# Designing a minibinder for 6-carboxy-5,6,7,8-tetrahydropterin synthase

The target is 6-carboxy-5,6,7,8-tetrahydropterin synthase from Bacteroidota.

Target sequence: MASRIKISLKNEMTAYFAFFQITVLTSLSMLSVTKIFRFEMAHALNGYQGPCRFIHGHSYELHVSICPVHTSHEYIPAPGILYDFKELKKLVQETVISRLDHHLVLSAEYMEKEKPQQTEENLFIMDAEPSAENLLLWIRHNLLIILPASIKLHALRLYETKDSYAEWRSE

Starting binder: VSEQTRRDLEQLERMMRFAEQYPDYNADAVLAQLERLRRRNRGHKELQRAIAAFMAFVRAQARRRQ

Predicted structure:
Amino acid sequence: MASRIKISLKNEMTAYFAFFQITVLTSLSMLSVTKIFRFEMAHALNGYQGPCRFIHGHSYELHVSICPVHTSHEYIPAPGILYDFKELKKLVQETVISRLDHHLVLSAEYMEKEKPQQTEENLFIMDAEPSAENLLLWIRHNLLIILPASIKLHALRLYETKDSYAEWRSE
Amino acid sequence: VSEQTRRDLEQLERMMRFAEQYPDYNADAVLAQLERLRRRNRGHKELQRAIAAFMAFVRAQARRRQ
Repeated sequence: MASRIKISLKNEMTAYFAFFQITVLTSLSMLSVTKIFRFEMAHALNGYQGPCRFIHGHSYELHVSICPVHTSHEYIPAPGILYDFKELKKLVQETVISRLDHHLVLSAEYMEKEKPQQTEENLFIMDAEPSAENLLLWIRHNLLIILPASIKLHALRLYETKDSYAEWRSE
Repeated sequence: VSEQTRRDLEQLERMMRFAEQYPDYNADAVLAQLERLRRRNRGHKELQRAIAAFMAFVRAQARRRQ
């Protein structure tokens, strides 16, 4: 039975049913799937008034959520998956994790001002301070470039500690 | 043009557009993906030329950021 409003229920019940219908339809249209990645990275923040201006490390956890390009209320045709998690793993690993995992990440400004003696091949110089927020934006830029046009990047979440994270969500 | 070729052309166009908009990407990863597209489309001379041109752009962009 369609969840359409019956004419005899025009008062508050009519508005109530319409509200729940919109909520349910919106929820069904927002299917997403998420793959979680973990990596170890060291960084320092130029201009911070505290210990974060010195080189230190975190165990990061990255959540990559993708969704369909077009909303649908229908089941996904065979094989029934939005995108192969093995392929998503490969793309994110090669594009993002390989650049961050076991790397020291410093801004170009930090390098100019502090002139640290870092000659390791695992140094990544970013254009911005490598805060969780800016790392997340850099991750987003890379995934927008590399992900196939058949899927949409839905959301990203980057935990810098167990209890704190930066999040980006698509419109 | 085949459906696969059309999808690969769309993928290449999207990659080029976003790489121009967000120039701070991982160049090595983009080059690796372009090589996969090149291998999949060996018989398509125009697509091969476009991929080669974009690979040259990516390499030039990476050199400027060193």

All structures and binding effects here are computed rather than measured, and may be mistaken.

## Design 1

Problem: What does Q11E, an amide-to-acid substitution in the binder's first helix, do to the starting design?

Solution: Predicted affinity is far lower. Gln11 rests on target Pro148 and hydrogen-bonds to the Ala149 backbone, whereas the glutamate variant cannot be placed reliably. This target loop may tolerate a negative charge poorly.

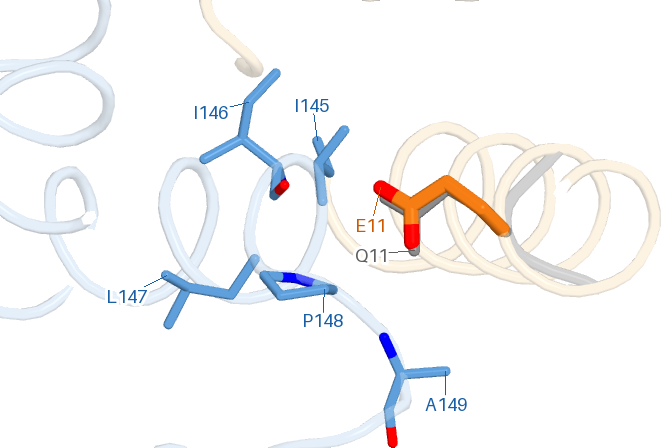
Q11E overlaid on the earlier pose, with the old side chain gray, the new one orange and target Ile145 to Ala149 blue. Each close-up shows one of several predicted models, with close polar atoms joined by dashes; the text counts only contacts that most of the models share.

## Design 2

Problem: How does the binder respond to A29L, which enlarges a side chain in its second helix?

Solution: It ranks far worse. Ala29 sits against target Thr95. Leucine also reaches Glu94, but binder Asn26 loses its hydrogen bond to the Thr95 backbone, suggesting that the bulk disturbs a close fit.

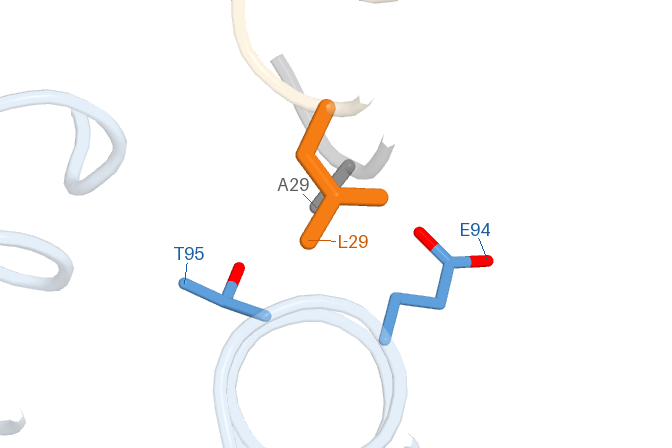
A29L beside target Glu94 and Thr95.

## Design 3

Problem: What happens when Y25H puts a smaller, more polar ring in the loop between those helices?

Solution: The modelled interface deteriorates sharply. Both rings contact target Ile145, but histidine probably covers it less well. Binder Asn26 gains contact with target Arg99, while binder Asp24 stops packing against target Trp138.

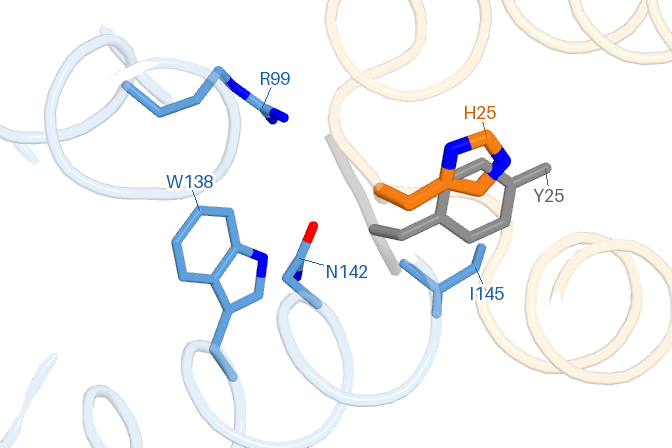
Y25H with target Arg99, Trp138, Asn142 and Ile145.

## Design 4

Problem: How do D24I in the binder's loop and R65H in its third helix fare together?

Solution: They come out far behind in the prediction. Asp24 hydrogen-bonds to target Trp138 and His141, and Arg65 forms a salt bridge with target Asp127. In the variant's shifted pose, Ile24 meets target Ile145, binder Tyr25 loses that contact, and His65 has no stable partner. Either substitution could be responsible.

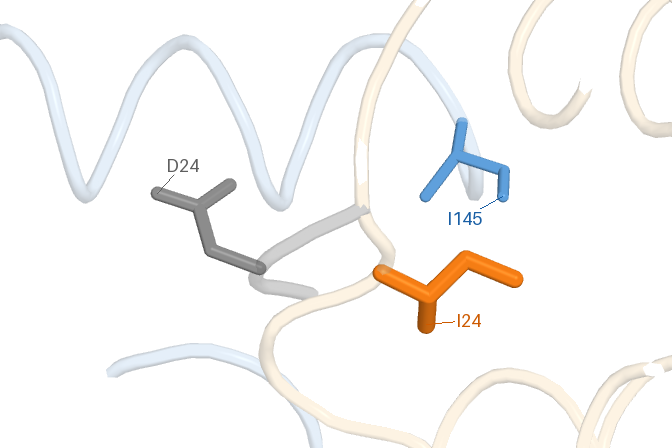
D24I near target Ile145, with the old binder overlaid on the new pose.

## Design 5

Problem: F18Y adds a hydroxyl in the binder's first helix. What follows?

Solution: The design ranks far worse. Both rings lie against target Leu144 and Ile145, where a hydroxyl may be costly to bury. The salt bridge from binder Arg65 to target Asp127 also disappears.

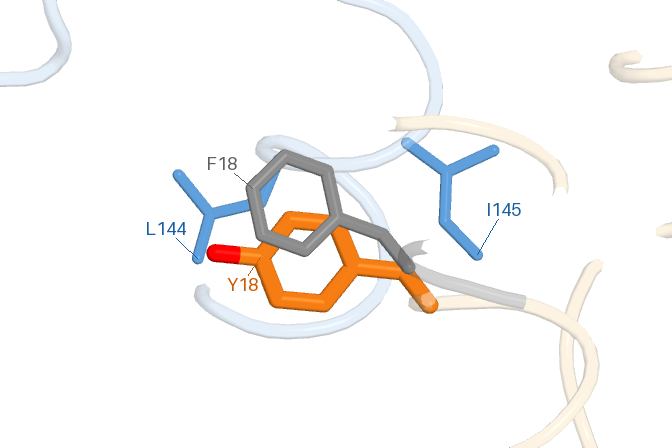
F18Y beside target Leu144 and Ile145.

## Design 6

Problem: What is the effect of D24Y, trading an acid in the binder's loop for an aromatic ring?

Solution: Predicted affinity is much lower. Tyrosine keeps the backbone hydrogen bond to target Trp138 and bonds to Asp127, but gives up aspartate's Trp138 packing and His141 hydrogen bond. Binder Arg65 also loses its salt bridge. These losses seem to outweigh the gains.

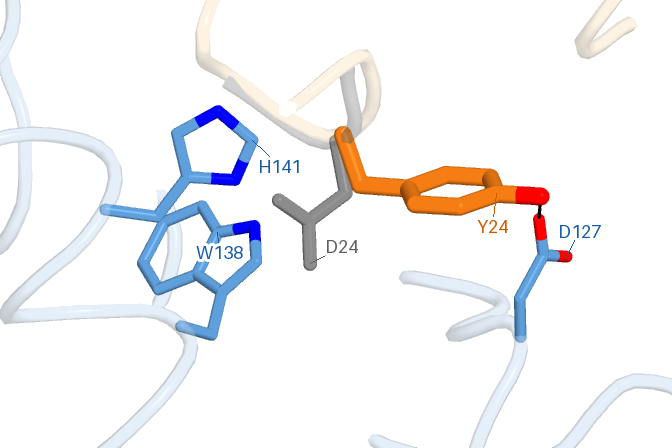
D24Y with target Asp127, Trp138 and His141, the old binder overlaid on the new pose.

## Design 7

Problem: Where does Y25S, a small polar replacement in the same loop, leave the binder?

Solution: It comes out far behind in the prediction. Tyr25 leans on target Ile145, while serine only grazes Ile145 and Asn142. Binder Asp24 also loses its packing with target Trp138 and its bond to His141, so the ring may brace the loop.

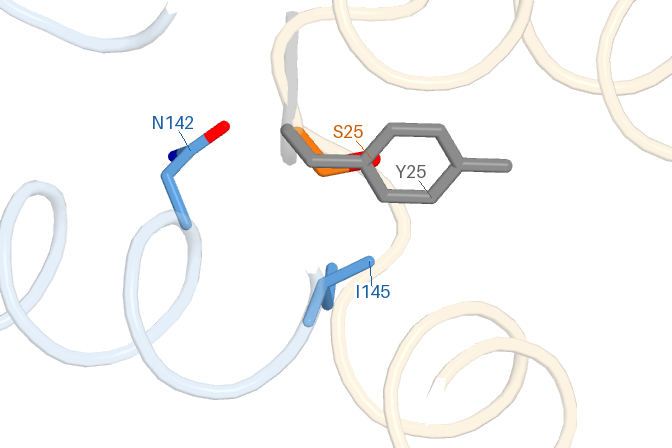
Y25S near target Asn142 and Ile145, with the old binder overlaid on the new pose.

## Design 8

Problem: Q33L makes the binder's second helix more hydrophobic. How does it compare?

Solution: It ranks far worse, leaving the start as the best design so far. Gln33 lies against target Ile146, a plausible partner for leucine, yet the variant has no dependable pose. The contacts do not explain why.

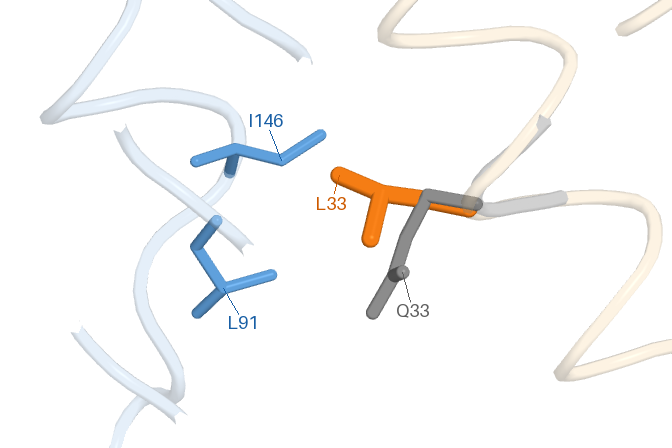
Q33L overlaid on the earlier pose, near target Leu91 and Ile146.

## Design 9

Problem: What comes of R14K, exchanging one positive side chain for another in the binder's first helix?

Solution: Predicted affinity is higher, and R14K is carried forward. Arg14 touches target Ala149. Lysine keeps that contact and adds hydrogen bonds to the backbone of target Leu144 and Leu147. Its compact amino group probably suits the carbonyls exposed where the target helix ends.

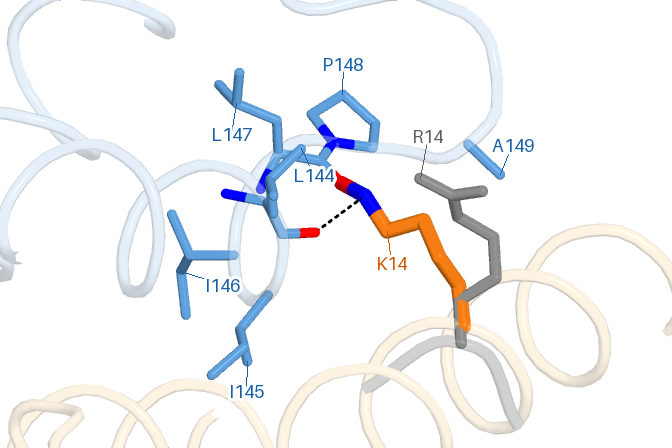
R14K beside target Leu144 to Ala149.

## Design 10

Problem: How does R36F, replacing a charge with a ring in the second helix, affect the binder?

Solution: Predicted affinity is about the same, and the substitution is not kept. Arg36 forms a salt bridge with target Glu94 but also sits near the positive Lys90, while phenylalanine makes no lasting contact. The lost attraction and repulsion may roughly cancel.

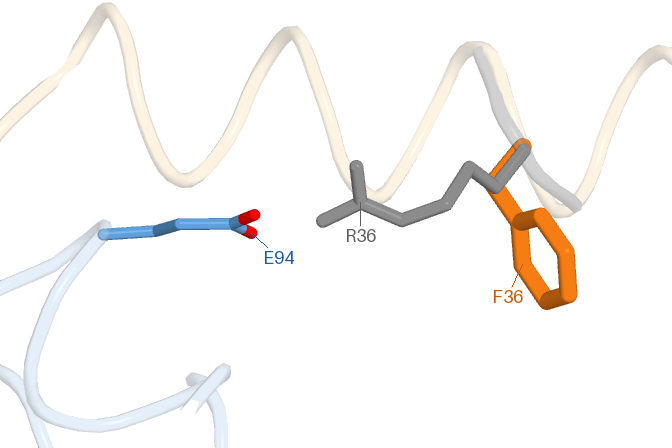
R36F near target Glu94.

## Design 11

Problem: What happens when Q11S and A29G shorten side chains in the binder's first and second helices?

Solution: The design ranks far worse. Gln11 bonds to the backbone of target Ile146 and Ala149, and binder Ala29 meets target Thr95, but the variant's position is too uncertain to assign contacts. Glycine may loosen the helix, although the two effects cannot be separated.

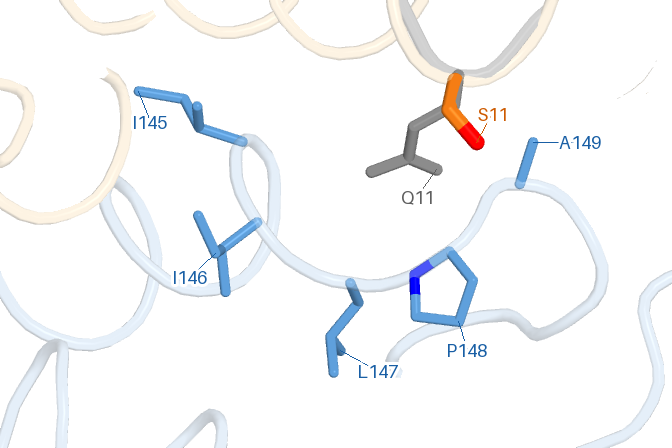
Q11S overlaid on the earlier pose, beside target Ile145 to Ala149.

## Design 12

Problem: M15F swaps a flexible chain for a ring in the binder's first helix. What results?

Solution: The modelled interface deteriorates greatly. Met15 contacts target Ile145, and phenylalanine reaches Ile146 too, but binder Gln11 loses its bond to the backbone of target Ile146. The rigid ring may fit less comfortably despite touching more.

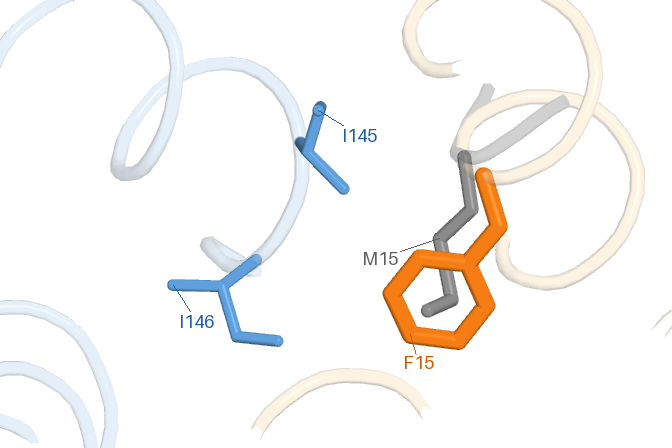
M15F with target Ile145 and Ile146.

## Design 13

Problem: What difference does V30G make in the binder's second helix?

Solution: Predicted affinity is far lower. Val30 only brushes target Ile145 and Ile146, and glycine still brushes Ile146, so contacts explain little. Glycine may instead destabilize the helix or the binder's own packing.

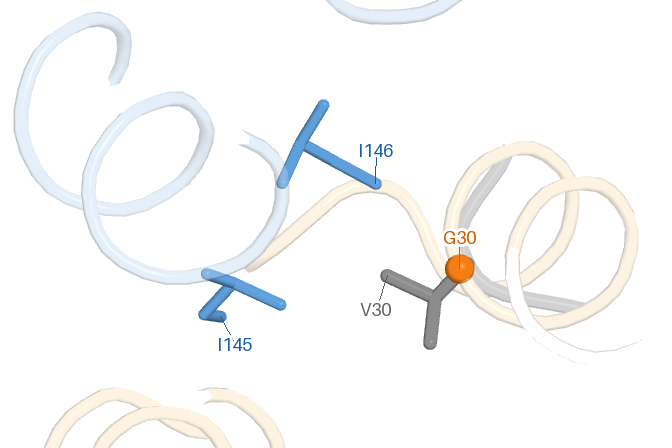
V30G near target Ile145 and Ile146.

## Design 14

Problem: How does A29T, adding a branched polar side chain to the same helix, turn out?

Solution: It ranks worse than the best design so far. Threonine retains alanine's contact with target Thr95, reaches Ile146 and bonds to the Glu94 backbone. However, binder Arg36 loses its salt bridge and binder Gln11 its bond to target Ile146, again suggesting limited room.

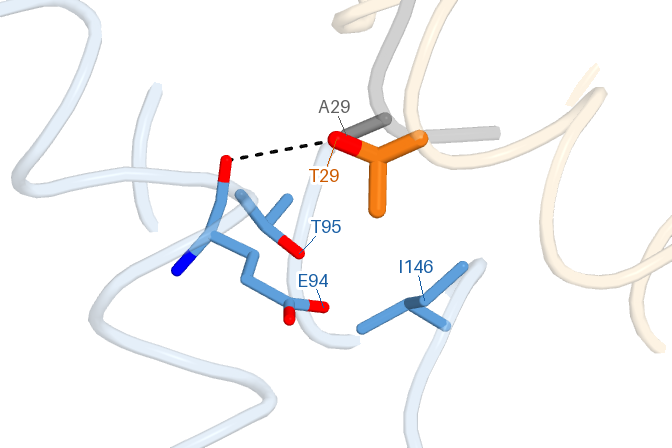
A29T with target Glu94, Thr95 and Ile146.

## Design 15

Problem: What does F18L, an aromatic-to-aliphatic substitution in the binder's first helix, do?

Solution: The modelled interface improves, and F18L joins R14K. Leucine meets target Leu144 and Ile145, as phenylalanine does. Elsewhere, binder Asn26 gains a hydrogen bond and packing with target Arg99, although binder Gln11 and Tyr22 lose contacts. The smaller hydrophobic group may let the binder settle more favorably.

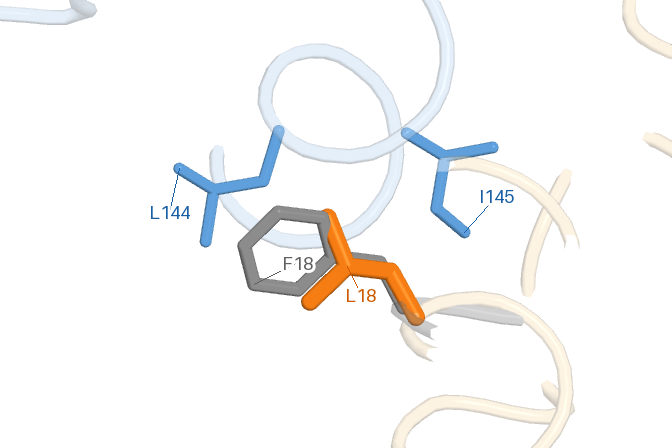
F18L beside target Leu144 and Ile145.

## Design 16

Problem: How does the binder fare with L18D, a short acid at that position?

Solution: It comes out far behind in the prediction. Leu18 covers target Leu144 and Ile145, whereas aspartate yields no trustworthy pose. Placing a charge against these nonpolar residues is probably costly.

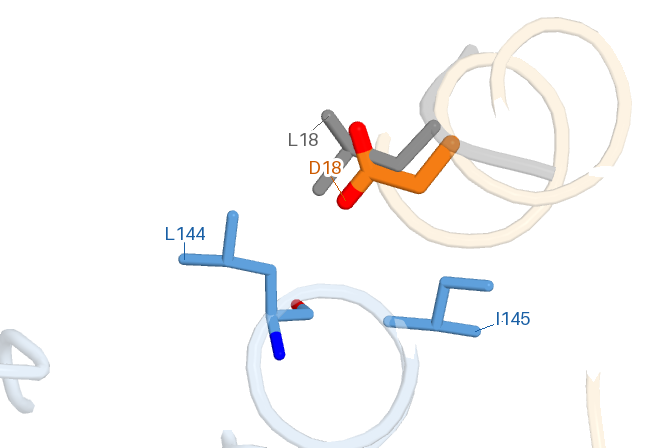
L18D with target Leu144 and Ile145.

## Design 17

Problem: And what about L18E, whose acid has a longer reach?

Solution: Predicted affinity is far lower than with leucine, which stays. Glutamate still contacts target Leu144 and Ile145, and binder Gln11 and Lys14 gain bonds to the target backbone, but binder Asn26 loses target Arg99. Contact alone apparently cannot offset a charge on this patch.

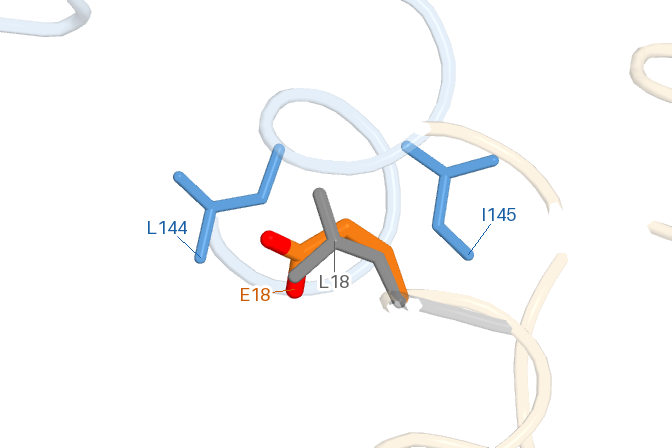
L18E beside target Leu144 and Ile145, with the old binder overlaid on the new pose.

## Design 18

Problem: What do R7L and Q11S, a turn apart in the binder's first helix, do together?

Solution: They come out ahead in the prediction, and both are kept. Arg7 has no stable partner, whereas Leu7 rests on target Ser150. Ser11 keeps glutamine's bond to the target's Ala149 backbone but gives up Leu147 and Pro148. Binder Asn26 gains a bond to the target's Glu94 backbone, while binder Tyr22 and Asp24 lose contacts. Neither substitution can be credited alone.

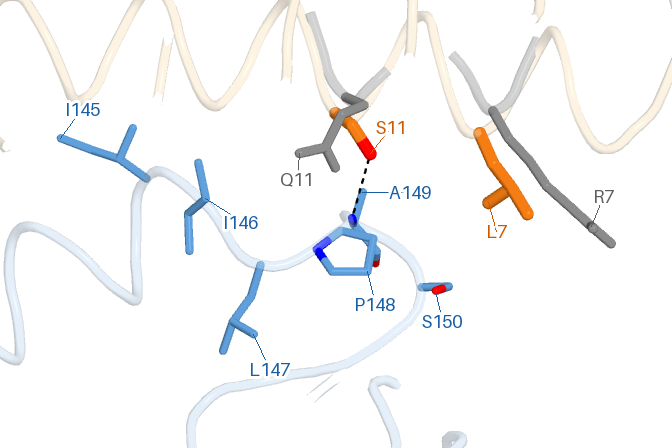
R7L and Q11S beside target Ile145 to Ser150.

## What this target wants from a binder

The best design overall carries R7L, Q11S, R14K and F18L. It ranks far better than the start, and its interface is predicted with confidence.

Final binder: VSEQTRLDLESLEKMMRLAEQYPDYNADAVLAQLERLRRRNRGHKELQRAIAAFMAFVRAQARRRQ

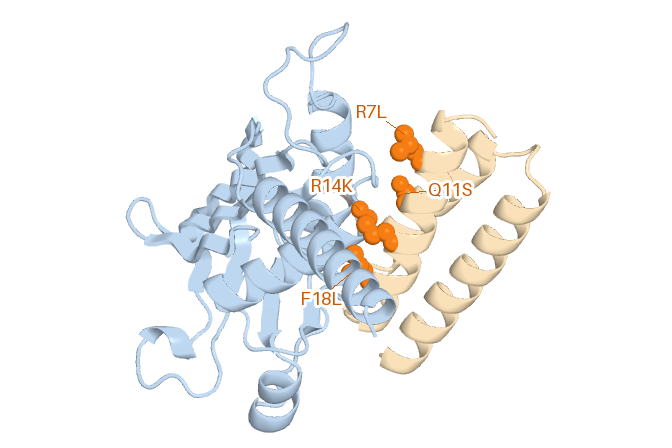
The final complex, with the target pale blue, the binder pale orange and side chains that differ from the start as orange spheres.

The predictions favor well-fitted nonpolar cover for target Leu144 and Ile145, supplied by binder Met15, Leu18 and the ring of Tyr25. Against target Ile146, they prefer glutamine to leucine at binder position 33. Where that target helix turns into a loop, they favor hydrogen bonds to its backbone from binder Lys14, with Leu7 and Ser11 supported only as a pair.

In the binder's loop, the favored arrangement keeps Asp24 bonded through its backbone to target Trp138, and Asn26 bonded to target Glu94, Thr95, Arg99 and Asn142. A small alanine at binder position 29 suits target Thr95. Binder Arg65 retains its salt bridge to target Asp127, while binder Arg36 appears replaceable.

On the binder, the predictions disfavor acids at positions 11 and 18, tyrosine at 18 or 24, phenylalanine at 15, smaller polar residues at 25, added bulk at 29 and glycine at 30.